Nanobody design against a Levyella YraN family protein

The target is a YraN family protein from Levyella, possibly a single domain of it: MSTTLQGRNAEQAVAALYQEHGYQILEHNFRSRHGEIDIIAARGQTLHFIEVKARTNKRYAYPQEAVCAWKRRRLSLTALYYLVRHPYLPYAVYLFDVAEVYLQQRRIRVLQNAFPMESSRWMS

The starting nanobody, numbered sequentially along its chain, is: EVQLVESGGGLVQAGGSLRLSCAASGSISRRVIMRWYRQAPGKQRELVASIILGRIINYVDSVKGRFTISRDNAENTLYLQMNSLKPEDTAVYYCWDLNFSSSRNIYWGQGTQVTVSS

Structure prediction before any mutation:
């Protein structure tokens, strides 16, 4: 199974999990010049920017394998672009989630609010 | 959290000017986007102006050349200078702030009324 097919399967599984928990999926693979966000979903007053990590190994990922600083920055810039393009969103809270999909174990681990939007260095 | 308080609204004749202020207090260090919105009677709230990352400024077409958004970092205040006012500018004006400081990131002011008479 190709890495691209595994990634699409992982994203579909995460989207289904969020939908099962009452989230509306607003976007798949939202792109900007700075990067992409795998899933954007909402429930109530909260909007989630979701990074999906597909795992094929037999081991549970350790916390230090979370989204690195470079990827967090690119996700933050892409989320900012989404917010600029959509000035009438009704949501009051924006969160970054990480969903880890263990394909062989058929397990998903979701860390909601996994990291904040990146540093004020470029926001001041 | 963050509190936003607008001021500077009032009654003005067409062609006149007003300067709106939005003073911010609380945890304001992670401000990303600041905006002015307005809502006329019987209409939906609409975007007027944005300042993004302290330097990228956008306006709705109907106010370009007449309105100027700016900020004062030292006073944590957002401004809207409104010149050449028209009766169509009559609305409640709201300050809006995106701030990534805690579990809530969107803040609205209570609004200030602007009335432009012909």

Every structure and outcome here is a computed prediction, and none rests on a binding measurement.

Round 1 makes the edit F100L in the binder's CDR3, where F100 rests against target M117. It is predicted to boost binding and becomes the parent sequence, the running best on which edits are made. L100 keeps the M117 contact, while binder I106 loses touch with target Y94. Leucine offers methionine a similarly nonpolar partner, but the contacts do not explain the gain.

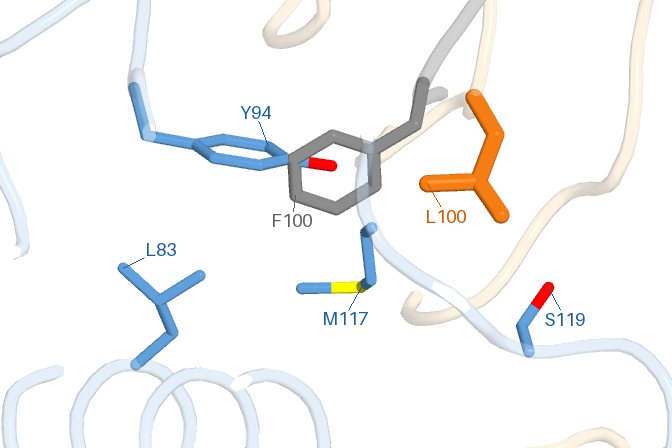
F100L near target Y94 and M117, with the old side chain gray, the new one orange and target residues blue. Here and below, any dashes link polar atoms that lie close in one sampled model; the text counts only contacts that most of the models share.

Round 2 tries R35L in CDR1. Binder R35 hydrogen-bonds to the backbone of target L83 and lies against P87. The edit is strongly disfavored by the calculation and is dropped. The variant has no reliable docked position. Leucine's side chain cannot donate a hydrogen bond, so the loss of the link to L83 is a likely cause.

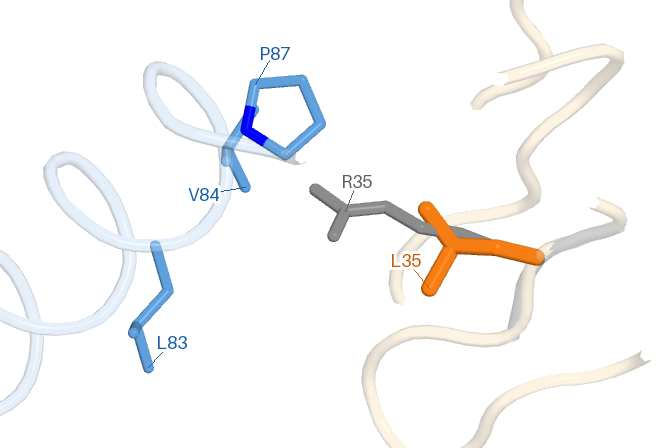
R35L, overlaid on the parent's pose, with target L83, V84 and P87.

Round 3 tests R30G, at a CDR1 residue that touches target M123. The variant ranks lower and is set aside. G30 makes no lasting contact with the target, although binder R104 picks up target V93. Glycine removes the side chain and may also loosen the loop, either of which could account for the cost.

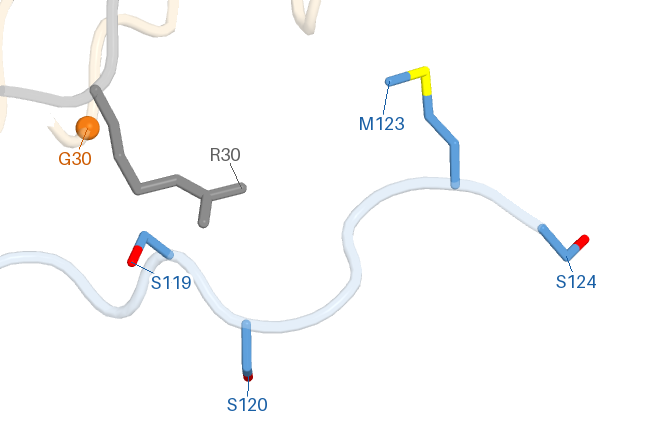
R30G beside target S119, S120 and M123.

Round 4 brings I33V to CDR1, where I33 sits against helical target residue L80. This is predicted to diminish binding, so I33 stays. V33 only grazes L80 and V84, while binder N105 gains a backbone hydrogen bond with target A92. Valine is one carbon smaller and probably falls short of the nonpolar helix surface.

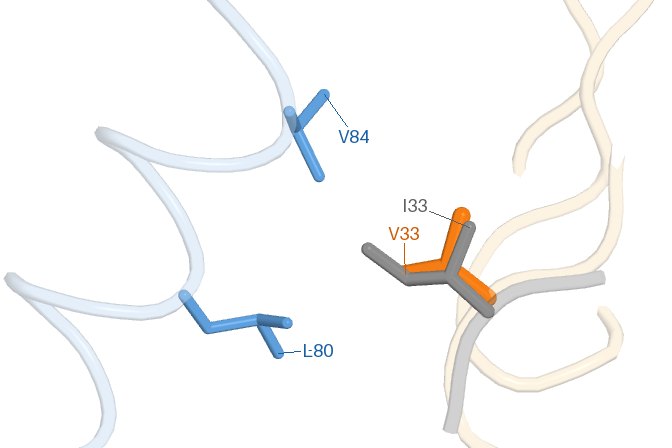
I33V with target L80 and V84.

Round 5 combines L53V+I106S. In CDR2, L53 contacts target L80 and W122; in CDR3, I106 lies against target A92 and pairs with it backbone to backbone. The pair is favored by the calculation and enters the parent sequence. V53 has no consistent target contact. S106 keeps the A92 interactions and adds hydrogen bonds to the backbone of Y91 and A92. A hydroxyl plausibly suits this exposed backbone better than a hydrocarbon does, though neither edit can be credited alone.

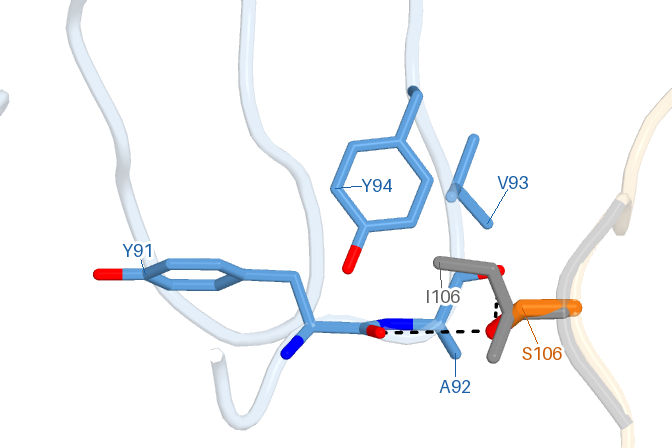
I106S alongside target Y91, A92, V93 and Y94.

Round 6 applies I33T+L100F to binder residues that touch target L80 and M117, respectively. The combination ranks far lower and is discarded. No dependable pose emerges, so there are no new contacts to read. Threonine is both smaller and more polar than isoleucine, a plausible mismatch for L80, but this round alone cannot separate the edits.

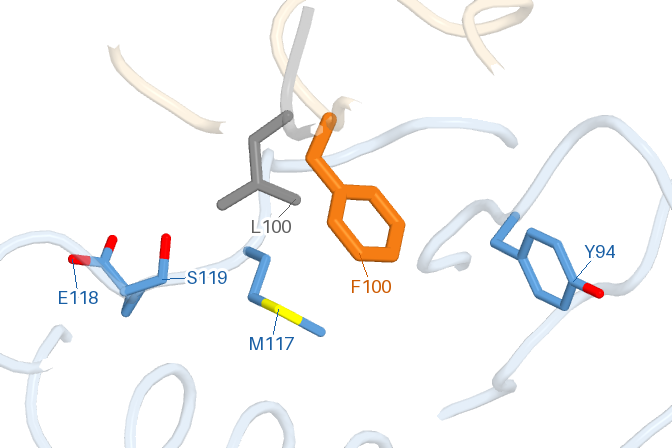
L100F with target Y94, M117, E118 and S119.

Round 7 introduces R35K+L100H. Binder R35 holds the backbone of target L83 and touches P87, and L100 meets target M117. The edits are predicted to be very harmful and are not kept. Again the model cannot place the binder with confidence. Lysine keeps the charge but lacks arginine's reach and flat hydrogen-bonding group, while histidine brings polarity next to methionine. Either could be responsible.

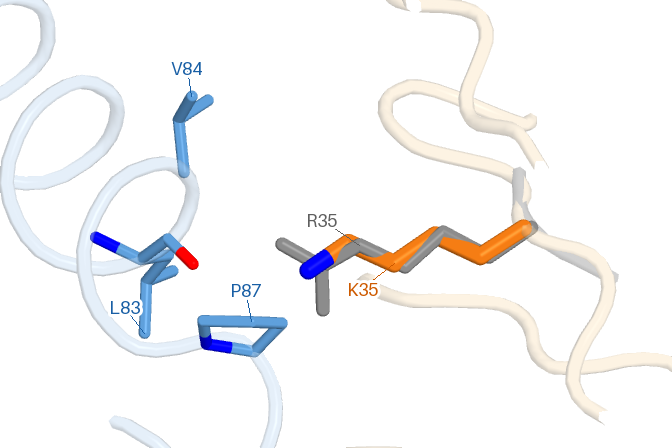
R35K, overlaid on the parent's pose, near target L83, V84 and P87.

Round 8 makes I52F in CDR2, where I52 leans on helical target residue V84. The calculation disfavors it, leaving the parent sequence unchanged. F52 still contacts V84 and finds no new partner. The ring may be awkwardly large for the site, although the contacts show no clear cause.

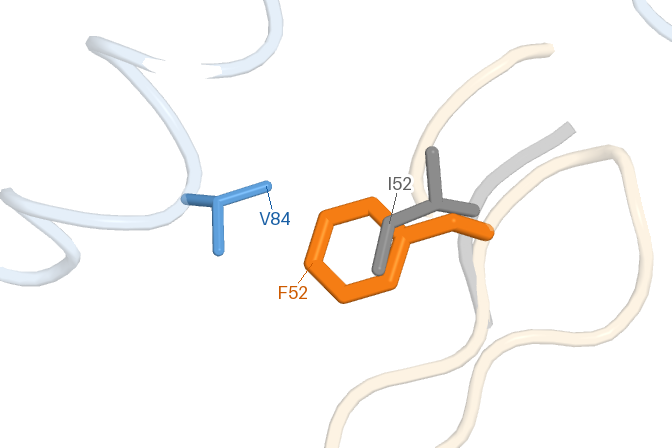
I52F next to target V84.

Round 9 pairs V53T+R104K. Binder V53 has no stable partner on the target, and R104 in CDR3 touches target V93. The variant ranks about level with the parent sequence and is not adopted. T53 reaches M123, while K104 merely brushes A92 and V93. Both positions may tolerate conservative changes, or a gain and a loss may cancel.

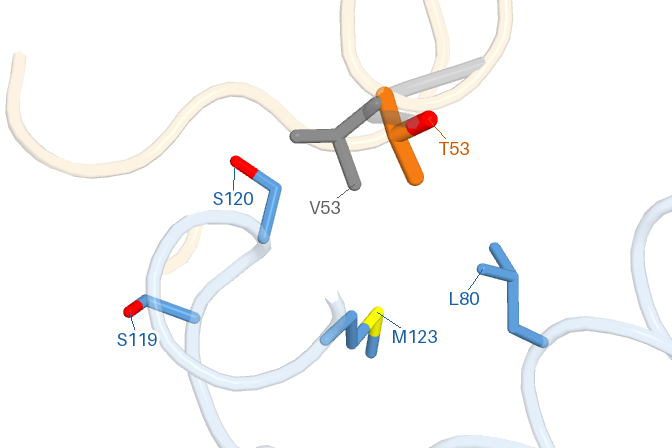
V53T with target L80, S119, S120 and M123.

Round 10 tests L100F alone, with L100 resting on target M117. The edit is predicted to be helpful and is carried forward. F100 now spans target Y94, F96, P116 and M117, and binder V32 also meets M117. The broad ring appears to cover this nonpolar patch more fully. Since leucine is preferred in round 1, the preference probably depends on context, here the V53 and S106 background. The result also points to I33T as the damaging edit in round 6.

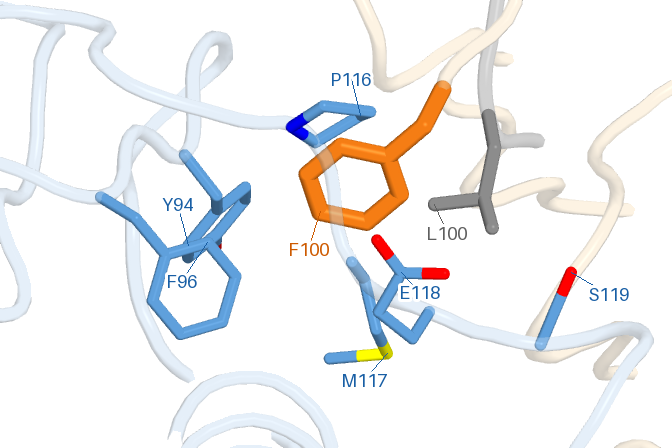
L100F among target Y94, F96, P116 and M117.

Round 11 combines I52V+S106R. Binder I52 now contacts target L80 and V84, and S106 lies against target A92 and hydrogen-bonds to its backbone. The pair ranks higher and forms the new parent sequence. V52 keeps only L80. R106 retains the packing and backbone pairing with A92 and adds a hydrogen bond to the backbone of P90, while binder N105 gains a backbone bond with A92. Arginine's long reach to the target loop may help, but the edits are not separated.

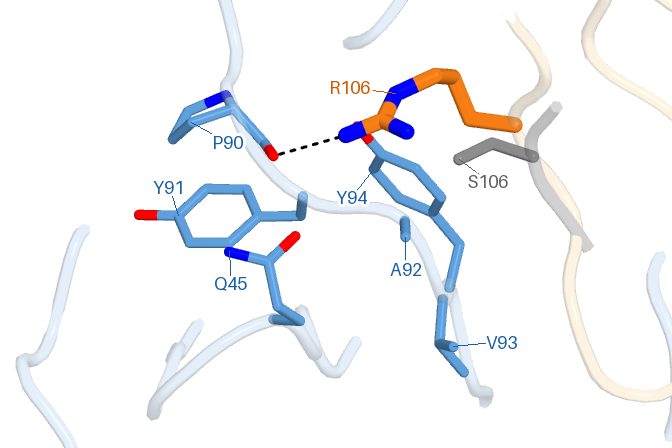
S106R near target P90, Y91 and A92.

Round 12 tries F100Y+N105I, both in CDR3. F100 touches target Y94 and M117; N105 hydrogen-bonds to the backbone of target A92 and Y94. The pair is predicted to diminish binding sharply and is dropped. The binder shifts, with Y100 against target M117, E118 and S119. I105 keeps the A92 backbone bond and contacts target L47, L83 and Y91 through Y94, but loses the Y94 hydrogen bond. Binder V52 trades L80 for V84, and R106 stops packing against A92. The added nonpolar contact seemingly fails to repay the rearrangement, which either edit could drive.

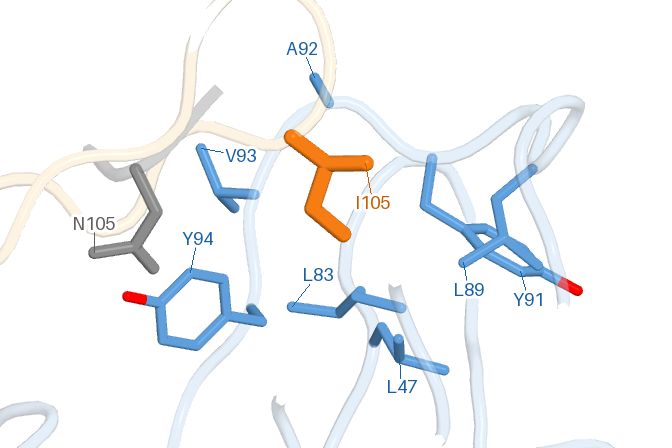
N105I, with the old binder overlaid on the new pose, among target L47, L83 and Y91 through Y94.

Round 13 makes V53I+R55H in CDR2. In this parent sequence V53 touches target M123, and R55 has no persistent contact. The edits are predicted to be harmless but bring no clear gain, so neither is kept. I53 contacts W122 instead, and H55 only skims target S124. This edge of the interface seems fairly permissive.

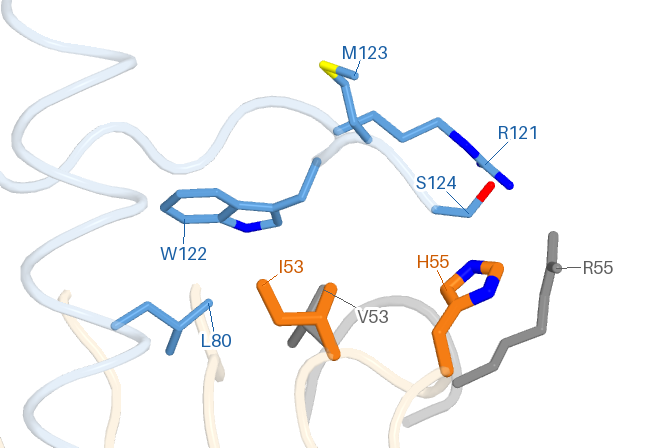
V53I+R55H with target W122, M123 and S124.

Round 14 tests F100I, replacing the binder ring that contacts target Y94 and M117. It is disfavored by the calculation, and F100 remains. I100 keeps M117 but loses Y94, although binder V32 and V53 gain target L80 and S120, respectively. In this background, a smaller branched side chain apparently cannot bridge the patch.

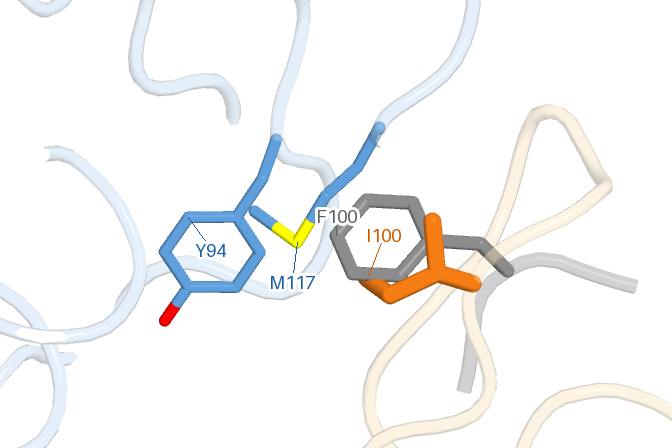
F100I with target Y94 and M117.

Round 15 applies V32L+N105V. V32 in CDR1 sits against target M117, and N105 bonds to the backbone of target A92 and Y94. The variant ranks much lower and is set aside. L32 only grazes L80, M117 and M123, V105 hardly reaches A92, and binder F100 loses Y94. As in round 12, a branched nonpolar residue at 105 accompanies a lost Y94 hydrogen bond, though V32L may share the blame.

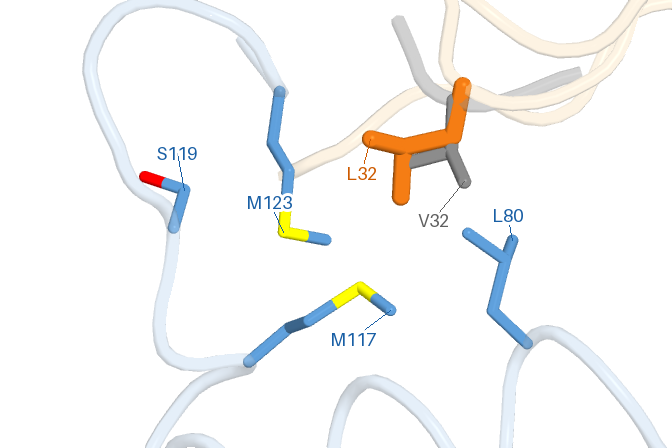
V32L near target L80, M117 and M123.

Round 16 makes N105S, at the binder residue that hydrogen-bonds to the backbone of target A92 and Y94. Predicted binding is essentially unchanged, and the parent sequence keeps N105. S105 preserves both bonds and lies against V93 and Y94, while binder V52 regains target V84. A small polar side chain thus seems sufficient beside this target strand.

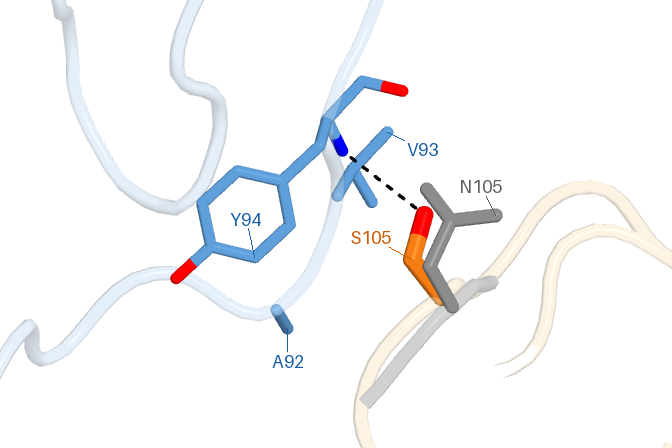
N105S alongside target A92, V93 and Y94.

Round 17 tries R106L. Binder R106 hydrogen-bonds to the backbone of target P90, and both packs and pairs with A92. The edit is predicted to be very harmful and is discarded. L106 keeps the A92 interactions but loses the P90 bond, and binder N105 loses its bond with A92. New contacts from binder R30 to target P116 and from V32 to L80 do not compensate. This suggests that arginine's polar tip helps hold CDR3 in place.

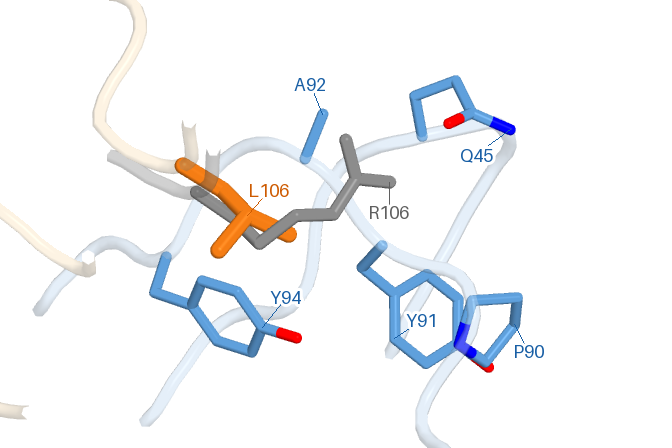
R106L with target P90, Y91 and A92.

Round 18 combines R30K+R106M. Binder R30 now hydrogen-bonds to the backbone of target M117, and R106 engages target P90 and A92. The calculation strongly disfavors the pair, so both arginines stay. K30 only brushes P116, M117 and S119, and M106 keeps A92 without bonding to P90. The lost hydrogen bonds are the likely cause. Round 17 suggests that the change at 106 could suffice, leaving the effect of R30K uncertain.

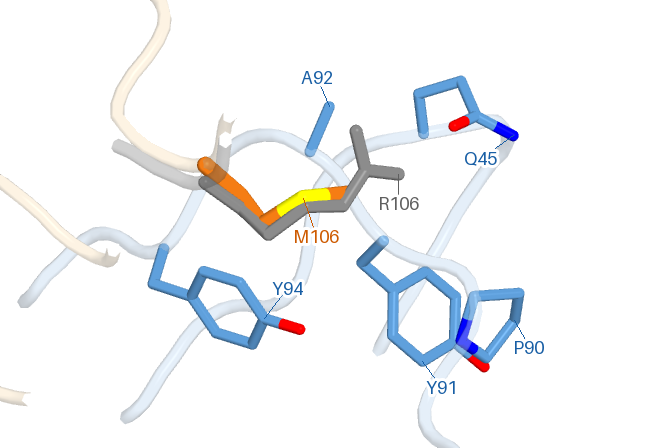
R106M with target P90, Y91 and A92.

The best design is the parent sequence from round 11, carrying I52V+L53V+I106R relative to the start, with position 100 back at phenylalanine. It ranks far higher than the starting nanobody, and its interface is predicted with confidence.

Its sequence is: EVQLVESGGGLVQAGGSLRLSCAASGSISRRVIMRWYRQAPGKQRELVASIVVGRIINYVDSVKGRFTISRDNAENTLYLQMNSLKPEDTAVYYCWDLNFSSSRNRYWGQGTQVTVSS

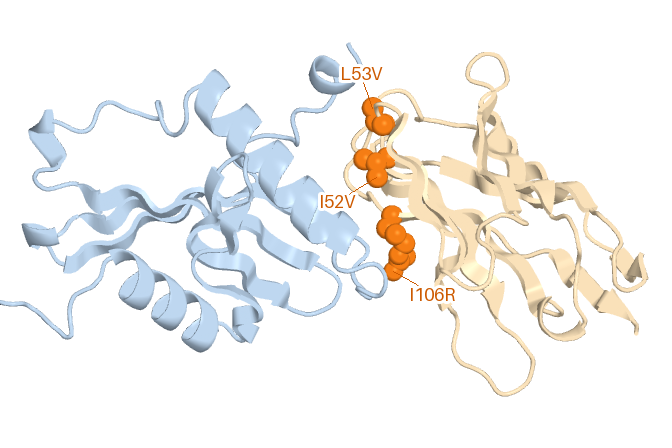
The whole final complex, with the target pale blue, the binder pale orange and side chains that differ from the start as orange spheres.

The predictions favor a binder that combines hydrogen bonds to the target's backbone with well-fitted nonpolar contacts. Arginine is favored at binder positions 30, 35 and 106, reaching the backbone of target M117, L83 and P90. CDR3 positions 105 and 106 pair with the backbone of target A92, and 105 accepts a small polar residue, asparagine or serine, that also bonds to Y94. Framework residues Y37 and L47 of the binder engage target P87 and Y88, though neither is varied here.

For nonpolar contact, the predictions favor binder I33 and a compact aliphatic residue at 52 against target L80. In the final background they favor F100 across target Y94 and M117, with binder L98 also on Y94 and V32 on M117. Position 53 is more forgiving, with valine, threonine and isoleucine all appearing in similarly ranked designs.

The calculations argue against leucine at 35 or 106, glycine at 30, a smaller or polar residue at 33, phenylalanine at 52 and isoleucine at 100. Lysine at 30 or 35 and branched nonpolar residues at 105 also look risky, although that evidence comes only from paired edits.